# Varying an antibody Fv against NADH dehydrogenase subunit E

A phenylalanine in a surface loop was the most distinctive residue of this site on NADH dehydrogenase subunit E from Clostridia. Both chains of the starting antibody Fv gathered around its ring. All structures and changes in binding described here were computed, and none was measured.

Target: MKVQICIGSSCHLRGSETIVKTFNRLLKEEKLEAQVELCGSFCMGACSKGVSVKIGENIYHVKPEDAEDFFREVIRKEAAR

Starting Fv: VH: QVQLQESGPGLVKPSETLSLTCTVSGFSVSESDWHWVRQAPGKGLEWLGVIFDSGLTTYNTPFTSRLTISVDTSKNQFSLKLSSVTAADTAVYYCAREDDDALSHWGQGTLVTVSS VL: EIVLTQSPDFQSVTPKEKVTITCRASQSVSNYLHWYQQKPDQSPKLLIKHVTELVSGIPSRFSGSGSGTDFTLTINSLEAEDAATYYCQQQFGSSLTFGQGTKLEIK

Predicted starting complex, target first:
């Protein structure tokens, strides 16, 4: 599955770095690297509430402090399908 | 002050891998987003892909299976590899720096010809 | 994929005249729309970013307008040095695309 993380220059670049590092770490720890591909994305127009993360047709707004919980509740669950 | 320079072979045989390097000066390659754009002779601009400062990439859809963009921080360079080339890949290849969502700095471009 | 369609493809113009080039997106790109100038055998040069923001060092005769799907580059009083090909470009979400280009020549 593809997980697109907004990291464009007009978006939340500093917050997206933490999210990318957290997701990469958790993918390795849980051995999901074959199931999940992290991709970058340009701005998606909705950057007021957190870093935009797109999975399929769904767009989520993730704060850096919530990155681990988002991974467990959304990414890991989706990868297990 | 920021300068980009493409380098690599000007001639590549069909089915082989096109490999180019962009040398960055006046700015750290790890501190920006870096693009490859090409232009076939007499044609318009075609975006190939980007490597973000996070190390993540996004490739233009036609190239997702053939394109790799990577960074070498020790040489302050980023690179393009395009596999399985055909005559349709003949173009001038540009590297570019993104600043504030726009491609603010461009290399001079290098012509790559794919020919038997 | 977001397609950008420029109009016209080609225009022959007289110096001092006002020139208008349009760019239409197949879906909204918000304000992530930029304009470039490319002279023969040269790299593209950024003119305007985010629809209306003139880049430092670009002459004030260049301006941009529009929103969403319909955008315009205007050259208020054309100079001979403005003969070039002009491209609009968007980067919204997962894609970056250019318009097909508009070539301006001097009569």
């Amino acid at each position: 599955m593809k997980v697109q993380i907004c990291i464009g220059s007009s978006c939340h670049l500093r917050g997206s770095e933490t999210i990318v590092k957290t997701f990469n770490r958790l993918l390795k720890e849980e051995k999901l690297e074959a199931q999940v591909e992290l991709c970058g994305s340009f701005c998606m127009g909705a950057c007021s509430k957190g870093v935009s993360v797109k999975i399929g047709e769904n767009i989520y707004h993730v704060k850096p402090e919530d990155a681990e919980d988002f991974f467990r509740e959304v990414i890991r669950k989706e990868a297990a399908r | 002050q920021v300068q980009l320079q493409e380098s690599g072979p000007g001639l590549v045989k069909p089915s082989e891998t096109l490999s180019l390097t962009c040398t960055v000066s006046g700015f750290s390659v790890s501190e920006s987003d870096w693009h490859w754009v090409r232009q076939a002779p007499g044609k318009g601009l075609e975006w190939l892909g980007v490597i973000f400062d996070s190390g993540l990439t996004t490739y233009n859809t036609p190239f997702t299976s053939r394109l790799t963009i990577s960074v070498d921080t020790s040489k302050n360079q980023f690179s393009l590899k395009l596999s399985s080339v055909t005559a349709a890949d003949t173009a001038v290849y540009y590297c570019a720096r993104e600043d504030d969502d726009a491609l603010s700095h461009w290399g001079q471009g290098t012509l790559v010809t794919v020919s038997s | 994929e977001i397609v950008l369609t420029q109009s016209p493809d080609f225009q022959s113009v007289t110096p001092k005249e006002k020139v208008t080039i349009t760019c239409r997106a197949s879906q909204s790109v918000s304000n992530y729309l930029h304009w470039y100038q490319q002279k023969p055998d040269q790299s593209p040069k950024l003119l305007i970013k985010h629809v209306t923001e003139l880049v430092s060092g670009i002459p004030s005769r260049f301006s941009g307008s529009g929103s969403g799907t319909d955008f315009t580059l205007t050259i208020n009083s054309l100079e001979a040095e403005d003969a070039a090909t002009y491209y609009c470009q968007q980067q919204f979400g997962s894609s970056l695309t250019f318009g097909q280009g508009t070539k301006l020549e001097i009569k």

Numbering runs sequentially along each chain, and antibody residues are marked VH or VL. That phenylalanine, target Phe42, lay against VH His35, Trp47, Val50 and Phe52 and VL Gln91 and Leu96. CDR-H2 also covered target Ile7, Val20 and the strand around Gly40.

## Step 1: VL phenylalanine 92 to tyrosine

VL Phe92, in CDR-L3, rested against target Met44. Predicted affinity after the change to tyrosine was essentially unchanged, and the starting design was retained. Tyrosine preserved the packing and added a hydrogen bond to the Met44 backbone, which perhaps only repaid the cost of taking its hydroxyl out of water.

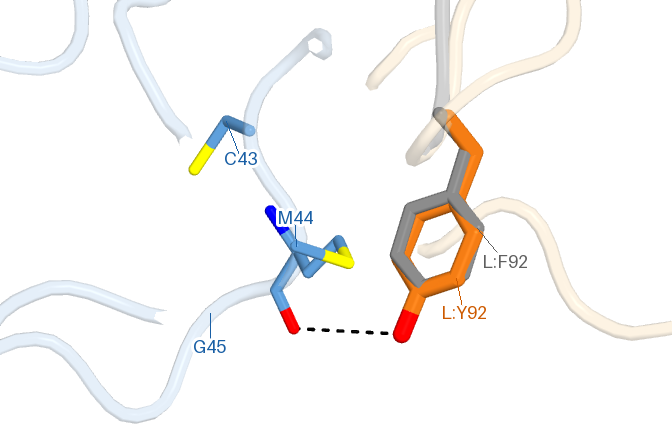
VL phenylalanine 92 (gray) to tyrosine (orange), with target Cys43, Met44 and Gly45 (blue). These views use one predicted model apiece and draw its polar contacts as dashes; the description keeps to bonds found in a majority of the models.

## Step 2: VH phenylalanine 52 to glutamine

VH Phe52, in CDR-H2, touched target Ile7, Gly40, Ser41 and Phe42. Compared with the best design so far, the glutamine variant ranked far lower for predicted binding and was dropped. It could not be placed reliably on the target. A flexible, polar amide probably could not replace the ring's broad nonpolar face.

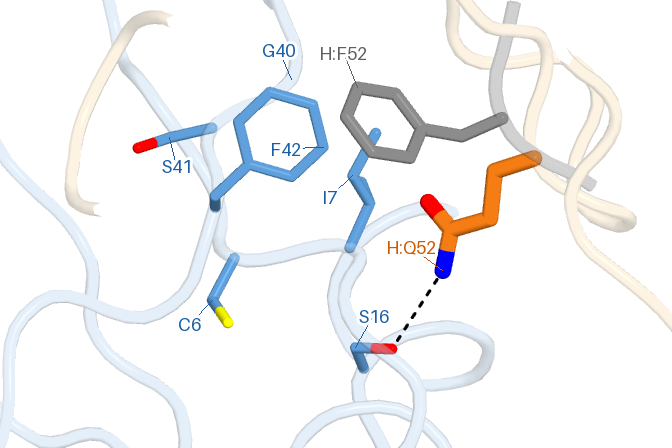
VH phenylalanine 52 to glutamine, with target Ile7, Gly40, Ser41 and Phe42.

## Step 3: VH aspartate 101 to alanine

VH Asp101, in CDR-H3, formed a hydrogen bond with target Ser9. With alanine there, the Fv was predicted to bind about as tightly as before, so aspartate stayed. Alanine lost the bond and leaned on target Ser10 instead, suggesting that the carboxylate contributed little overall.

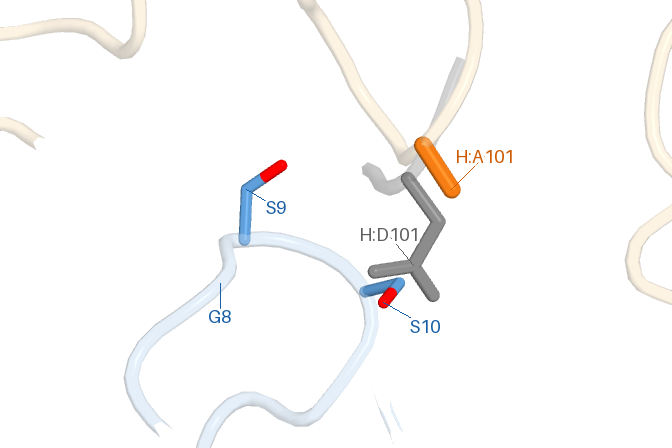
VH aspartate 101 to alanine, with target Gly8, Ser9 and Ser10.

## Step 4: VL glycine 93 to tyrosine

The backbone of VL Gly93, in CDR-L3, hydrogen-bonded to target Ser41 and to the backbones of Phe42 and Cys43. Set against the best design so far, the tyrosine variant showed inferior computed binding and was discarded.

Tyrosine lost the Ser41 bond but kept the backbone pairing, bonded to target Gln4 and Lys54, and lay against Met44 and Lys54. Glycine adopts backbone angles that other residues resist, so strain may have outweighed the added contacts.

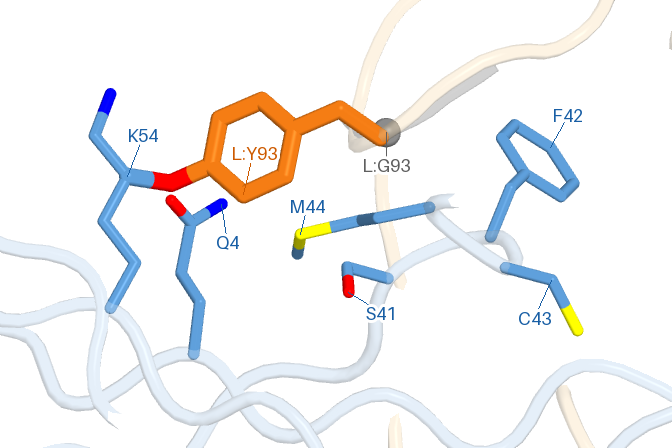
VL glycine 93 to tyrosine, with target Gln4, Phe42, Cys43, Met44 and Lys54.

## Step 5: VH aspartate 101 to asparagine

VH Asp101, the partner of target Ser9, was replaced by its neutral amide counterpart. Modelled affinity remained about the same, and the change was not kept. Asparagine hydrogen-bonded to target Ser9 and Ser10 and packed against Ser10. Since alanine had done equally well, hydrogen bonds here seemed to matter little.

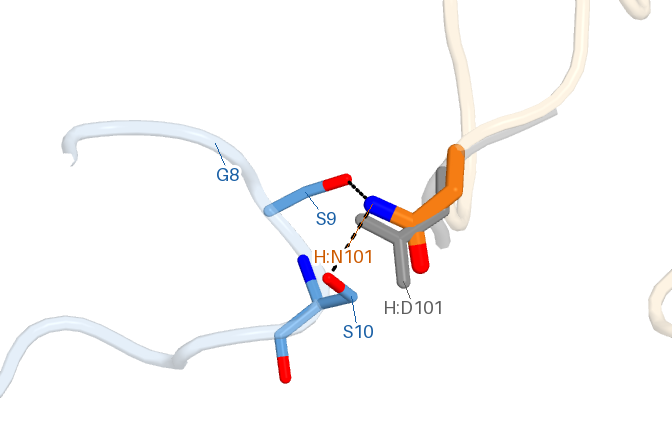
VH aspartate 101 to asparagine, with target Gly8, Ser9 and Ser10.

## Step 6: VH valine 50 to lysine

VH Val50, in CDR-H2, lined the pocket for target Phe42. The lysine variant ranked far below the best design so far in predicted binding, and valine stayed. No dependable model of the complex emerged. A long, charged side chain was probably costly to bury beside the ring.

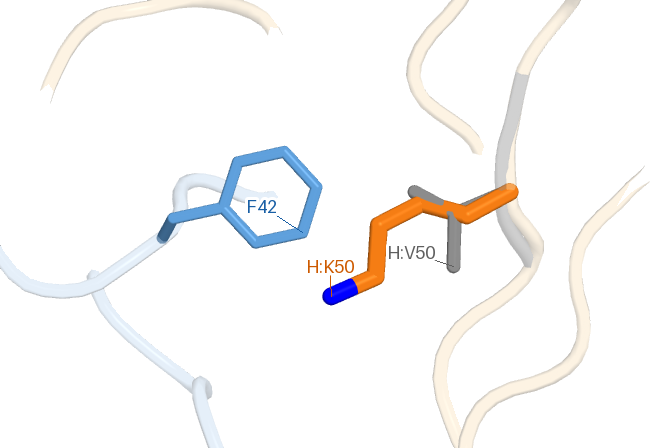
VH valine 50 to lysine, overlaid on the earlier design's pose, with target Phe42.

## Step 7: VL glutamine 91 to phenylalanine

VL Gln91, in CDR-L3, also pressed against target Phe42. Phenylalanine gave an Fv predicted to bind far more loosely than the best design so far, and it was rejected. Its position on the target was uncertain. Although aromatic rings often pair well, this one may have taken space that Phe42 needed.

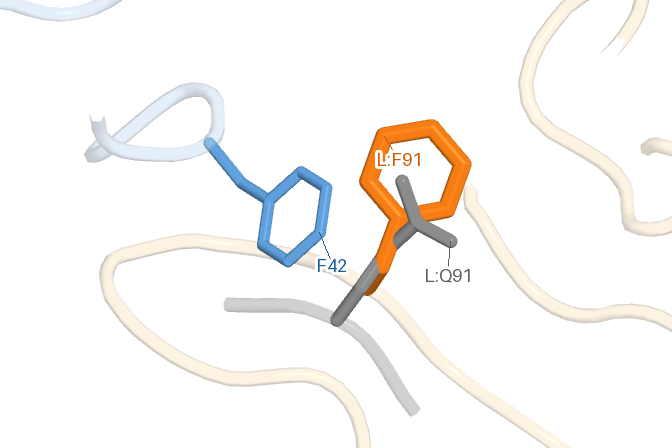
VL glutamine 91 to phenylalanine, with target Phe42.

## Step 8: VH threonine 58 to asparagine

VH Thr58, in CDR-H2, hydrogen-bonded to the backbone of target Gly40. When the asparagine variant was set against the best design so far, its computed binding was superior, and the change was carried forward. Asparagine lacked that bond and only grazed target Gln4, Gly40, Ser41 and Phe42, so the contacts did not explain the gain.

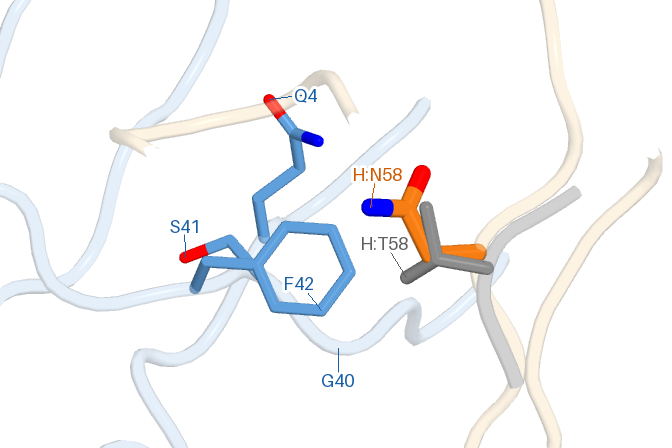
VH threonine 58 to asparagine, with target Gln4, Gly40, Ser41 and Phe42.

## Step 9: VL serine 94 to lysine

VL Ser94, in CDR-L3, made only glancing contact with target Gln4 and Phe42. Predicted affinity after the change to lysine was reduced, so serine remained. Lysine touched the same residues just as lightly, while VH Leu56 regained a contact with target Ile7. These contacts offered no clear reason for the loss, though an unpaired charge near the interface may have contributed.

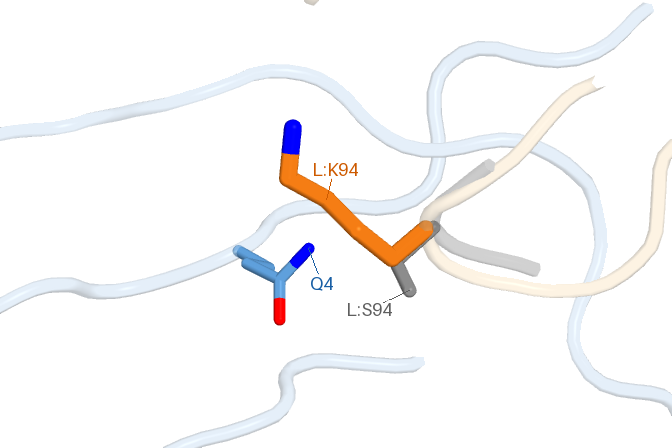
VL serine 94 to lysine, with target Gln4.

## Step 10: VH asparagine 58 to glutamine

VH Asn58, which skimmed target Gln4 and Gly40 through Phe42, was lengthened by a methylene group. Compared with the best design so far, the variant ranked lower for modelled binding and was set aside. Glutamine restored the hydrogen bond to the Gly40 backbone. Threonine and glutamine both made this bond yet trailed asparagine, so it was a poor guide to the ranking.

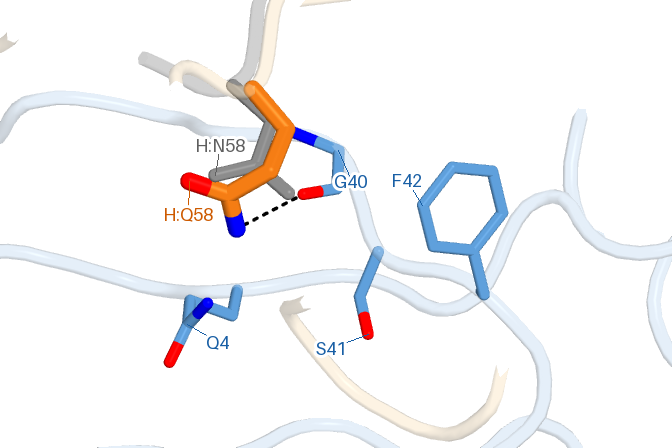
VH asparagine 58 to glutamine, with target Gln4, Gly40, Ser41 and Phe42.

## Step 11: VH valine 50 to lysine

VH Val50, still against target Phe42, was changed to lysine in the design carrying VH Asn58. The result was predicted to be a far looser binder than the best design so far and was dropped. Again no reliable arrangement was found, consistent with a pocket unable to accommodate lysine's length or charge.

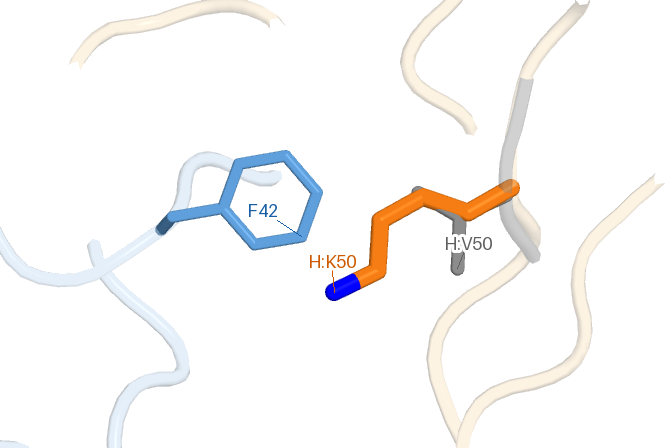
VH valine 50 to lysine, superimposed on the earlier design's pose, with target Phe42.

## Step 12: VL glycine 93 to asparagine

VL Gly93 still paired its backbone with those of target Phe42 and Cys43. Against the best design so far, the asparagine variant's computed binding was inferior, and glycine was retained.

Asparagine kept the pairing and added a backbone hydrogen bond to target Ser41. Elsewhere, VH Leu56 met target Ile7, VH Asn58 bonded to the Gly40 backbone, and VH Glu98 bonded to Ser9. As with tyrosine, extra contacts accompanied a poorer result, suggesting that this loop favored glycine's small size or backbone freedom.

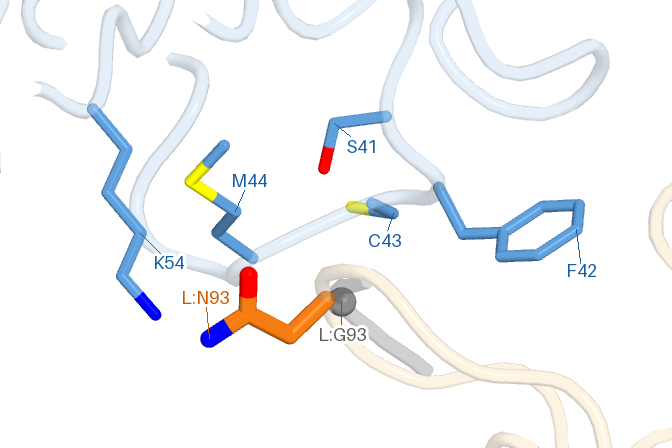
VL glycine 93 to asparagine, with target Ser41, Phe42 and Cys43.

## Step 13: VH glutamate 98 to tyrosine

VH Glu98, in CDR-H3, scarcely reached target Phe42. Predicted affinity after the change to tyrosine was about the same, so glutamate stayed. Tyrosine packed against Phe42, and hydrogen bonds appeared from VH Asn58 to target Gly40 and from VL Gly93 to target Ser41. However, VH Val50 lost its contact with Phe42, so one packing partner may simply have replaced another.

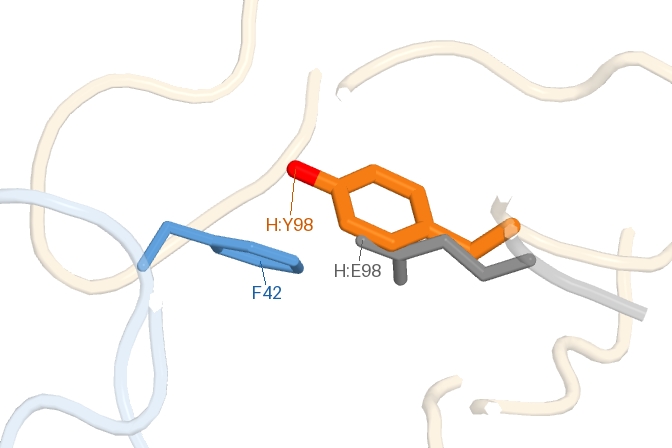
VH glutamate 98 to tyrosine, with target Phe42.

## Step 14: VH aspartate 33 to histidine

VH Asp33, in CDR-H1, had no consistent contact with the target. The histidine variant ranked higher for predicted binding than the best design so far and took its place.

Histidine hydrogen-bonded to the backbone of target Ile7, while VH Leu56 packed against Ile7 and VH Glu98 bonded to target Ser9. Unlike a carboxylate, histidine can donate a hydrogen bond to a backbone carbonyl, which may have anchored this target loop.

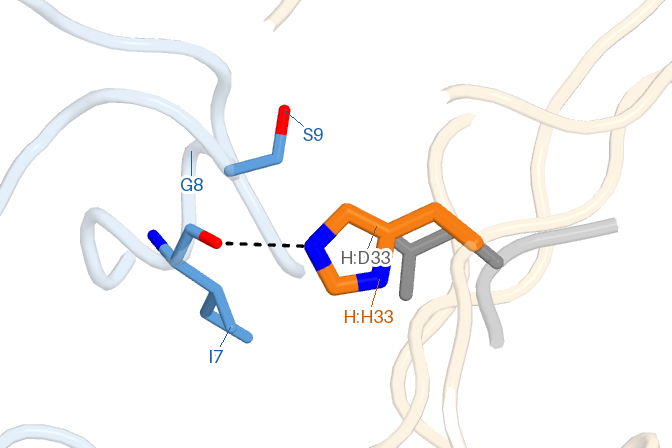
VH aspartate 33 to histidine, with target Ile7, Gly8 and Ser9.

## Step 15: VH serine 54 to valine

VH Ser54, in CDR-H2, only brushed target Ile7 at this stage. Valine produced an Fv predicted to bind more tightly than the best design so far, and it was kept.

Valine nestled against target Ile7 and the helix residues Glu17 and Val20, although VH Leu56 lost its packing with Ile7 and VH Glu98 its bond to Ser9. The branched hydrocarbon probably covered this largely nonpolar patch better than a small hydroxyl could.

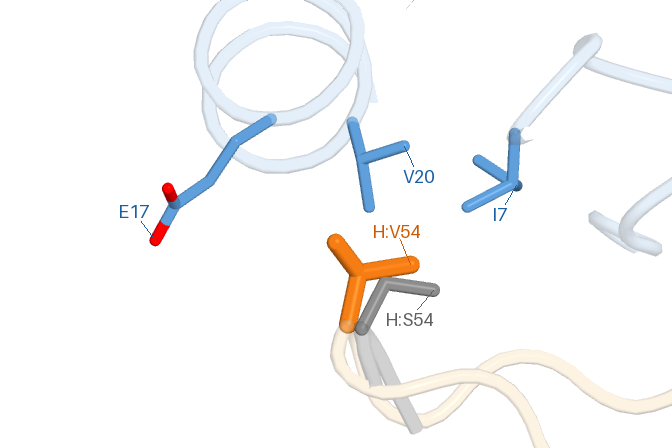
VH serine 54 to valine, with target Ile7, Glu17 and Val20.

## Step 16: VH aspartate 53 to threonine

VH Asp53, in CDR-H2, lightly touched target Ile7 and His12. Set against the best design so far, the threonine variant had inferior modelled binding and was not adopted. Threonine made no lasting contact with the target. Aspartate may have supported the loop's shape or weakly attracted His12, but such faint contacts left the cause open.

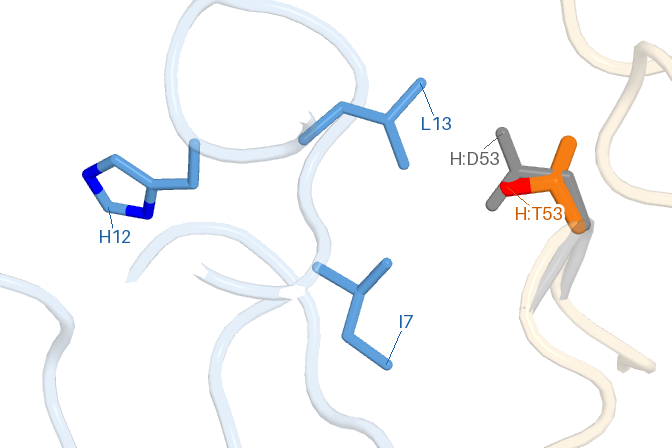
VH aspartate 53 to threonine, with target Ile7, His12 and Leu13.

## The final design and what the target favors

The best design overall combined VH threonine 58 to asparagine, VH aspartate 33 to histidine and VH serine 54 to valine. It ranked far above the start in predicted binding, and its interface was modelled with confidence.

Final Fv: VH: QVQLQESGPGLVKPSETLSLTCTVSGFSVSESHWHWVRQAPGKGLEWLGVIFDVGLTNYNTPFTSRLTISVDTSKNQFSLKLSSVTAADTAVYYCAREDDDALSHWGQGTLVTVSS VL: EIVLTQSPDFQSVTPKEKVTITCRASQSVSNYLHWYQQKPDQSPKLLIKHVTELVSGIPSRFSGSGSGTDFTLTINSLEAEDAATYYCQQQFGSSLTFGQGTKLEIK

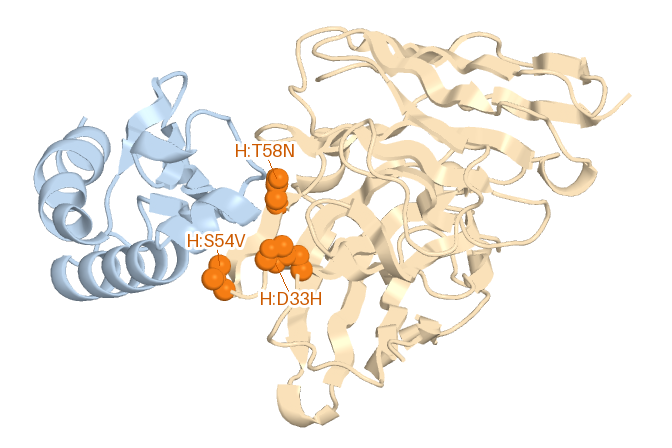
The final complex, with the target pale blue, the Fv pale orange and side chains that differ from the start as orange spheres.

The predictions favored a snug pocket for target Phe42, built from VH His35, Trp47, Val50 and Phe52 and VL Gln91 and Leu96. Beside it, VH Thr57 and VL Gly93 paired with the target backbone, while aromatic VL Tyr32 and Phe92 covered target Cys43 and Met44. They also favored histidine at VH 33 for the target Ile7 backbone, a compact nonpolar side chain at VH 54 alongside VH Leu56, and asparagine over threonine or glutamine at VH 58. The changes tried at VL 92, VH 98 and VH 101 made little difference.

The predictions argued most strongly against disturbing the pocket, whether with lysine's charge at VH 50, a polar amide at VH 52 or aromatic bulk at VL 91. They also disfavored larger residues at VL 93, lysine at VL 94 and threonine at VH 53. Added hydrogen bonds alone were no assurance of better predicted binding.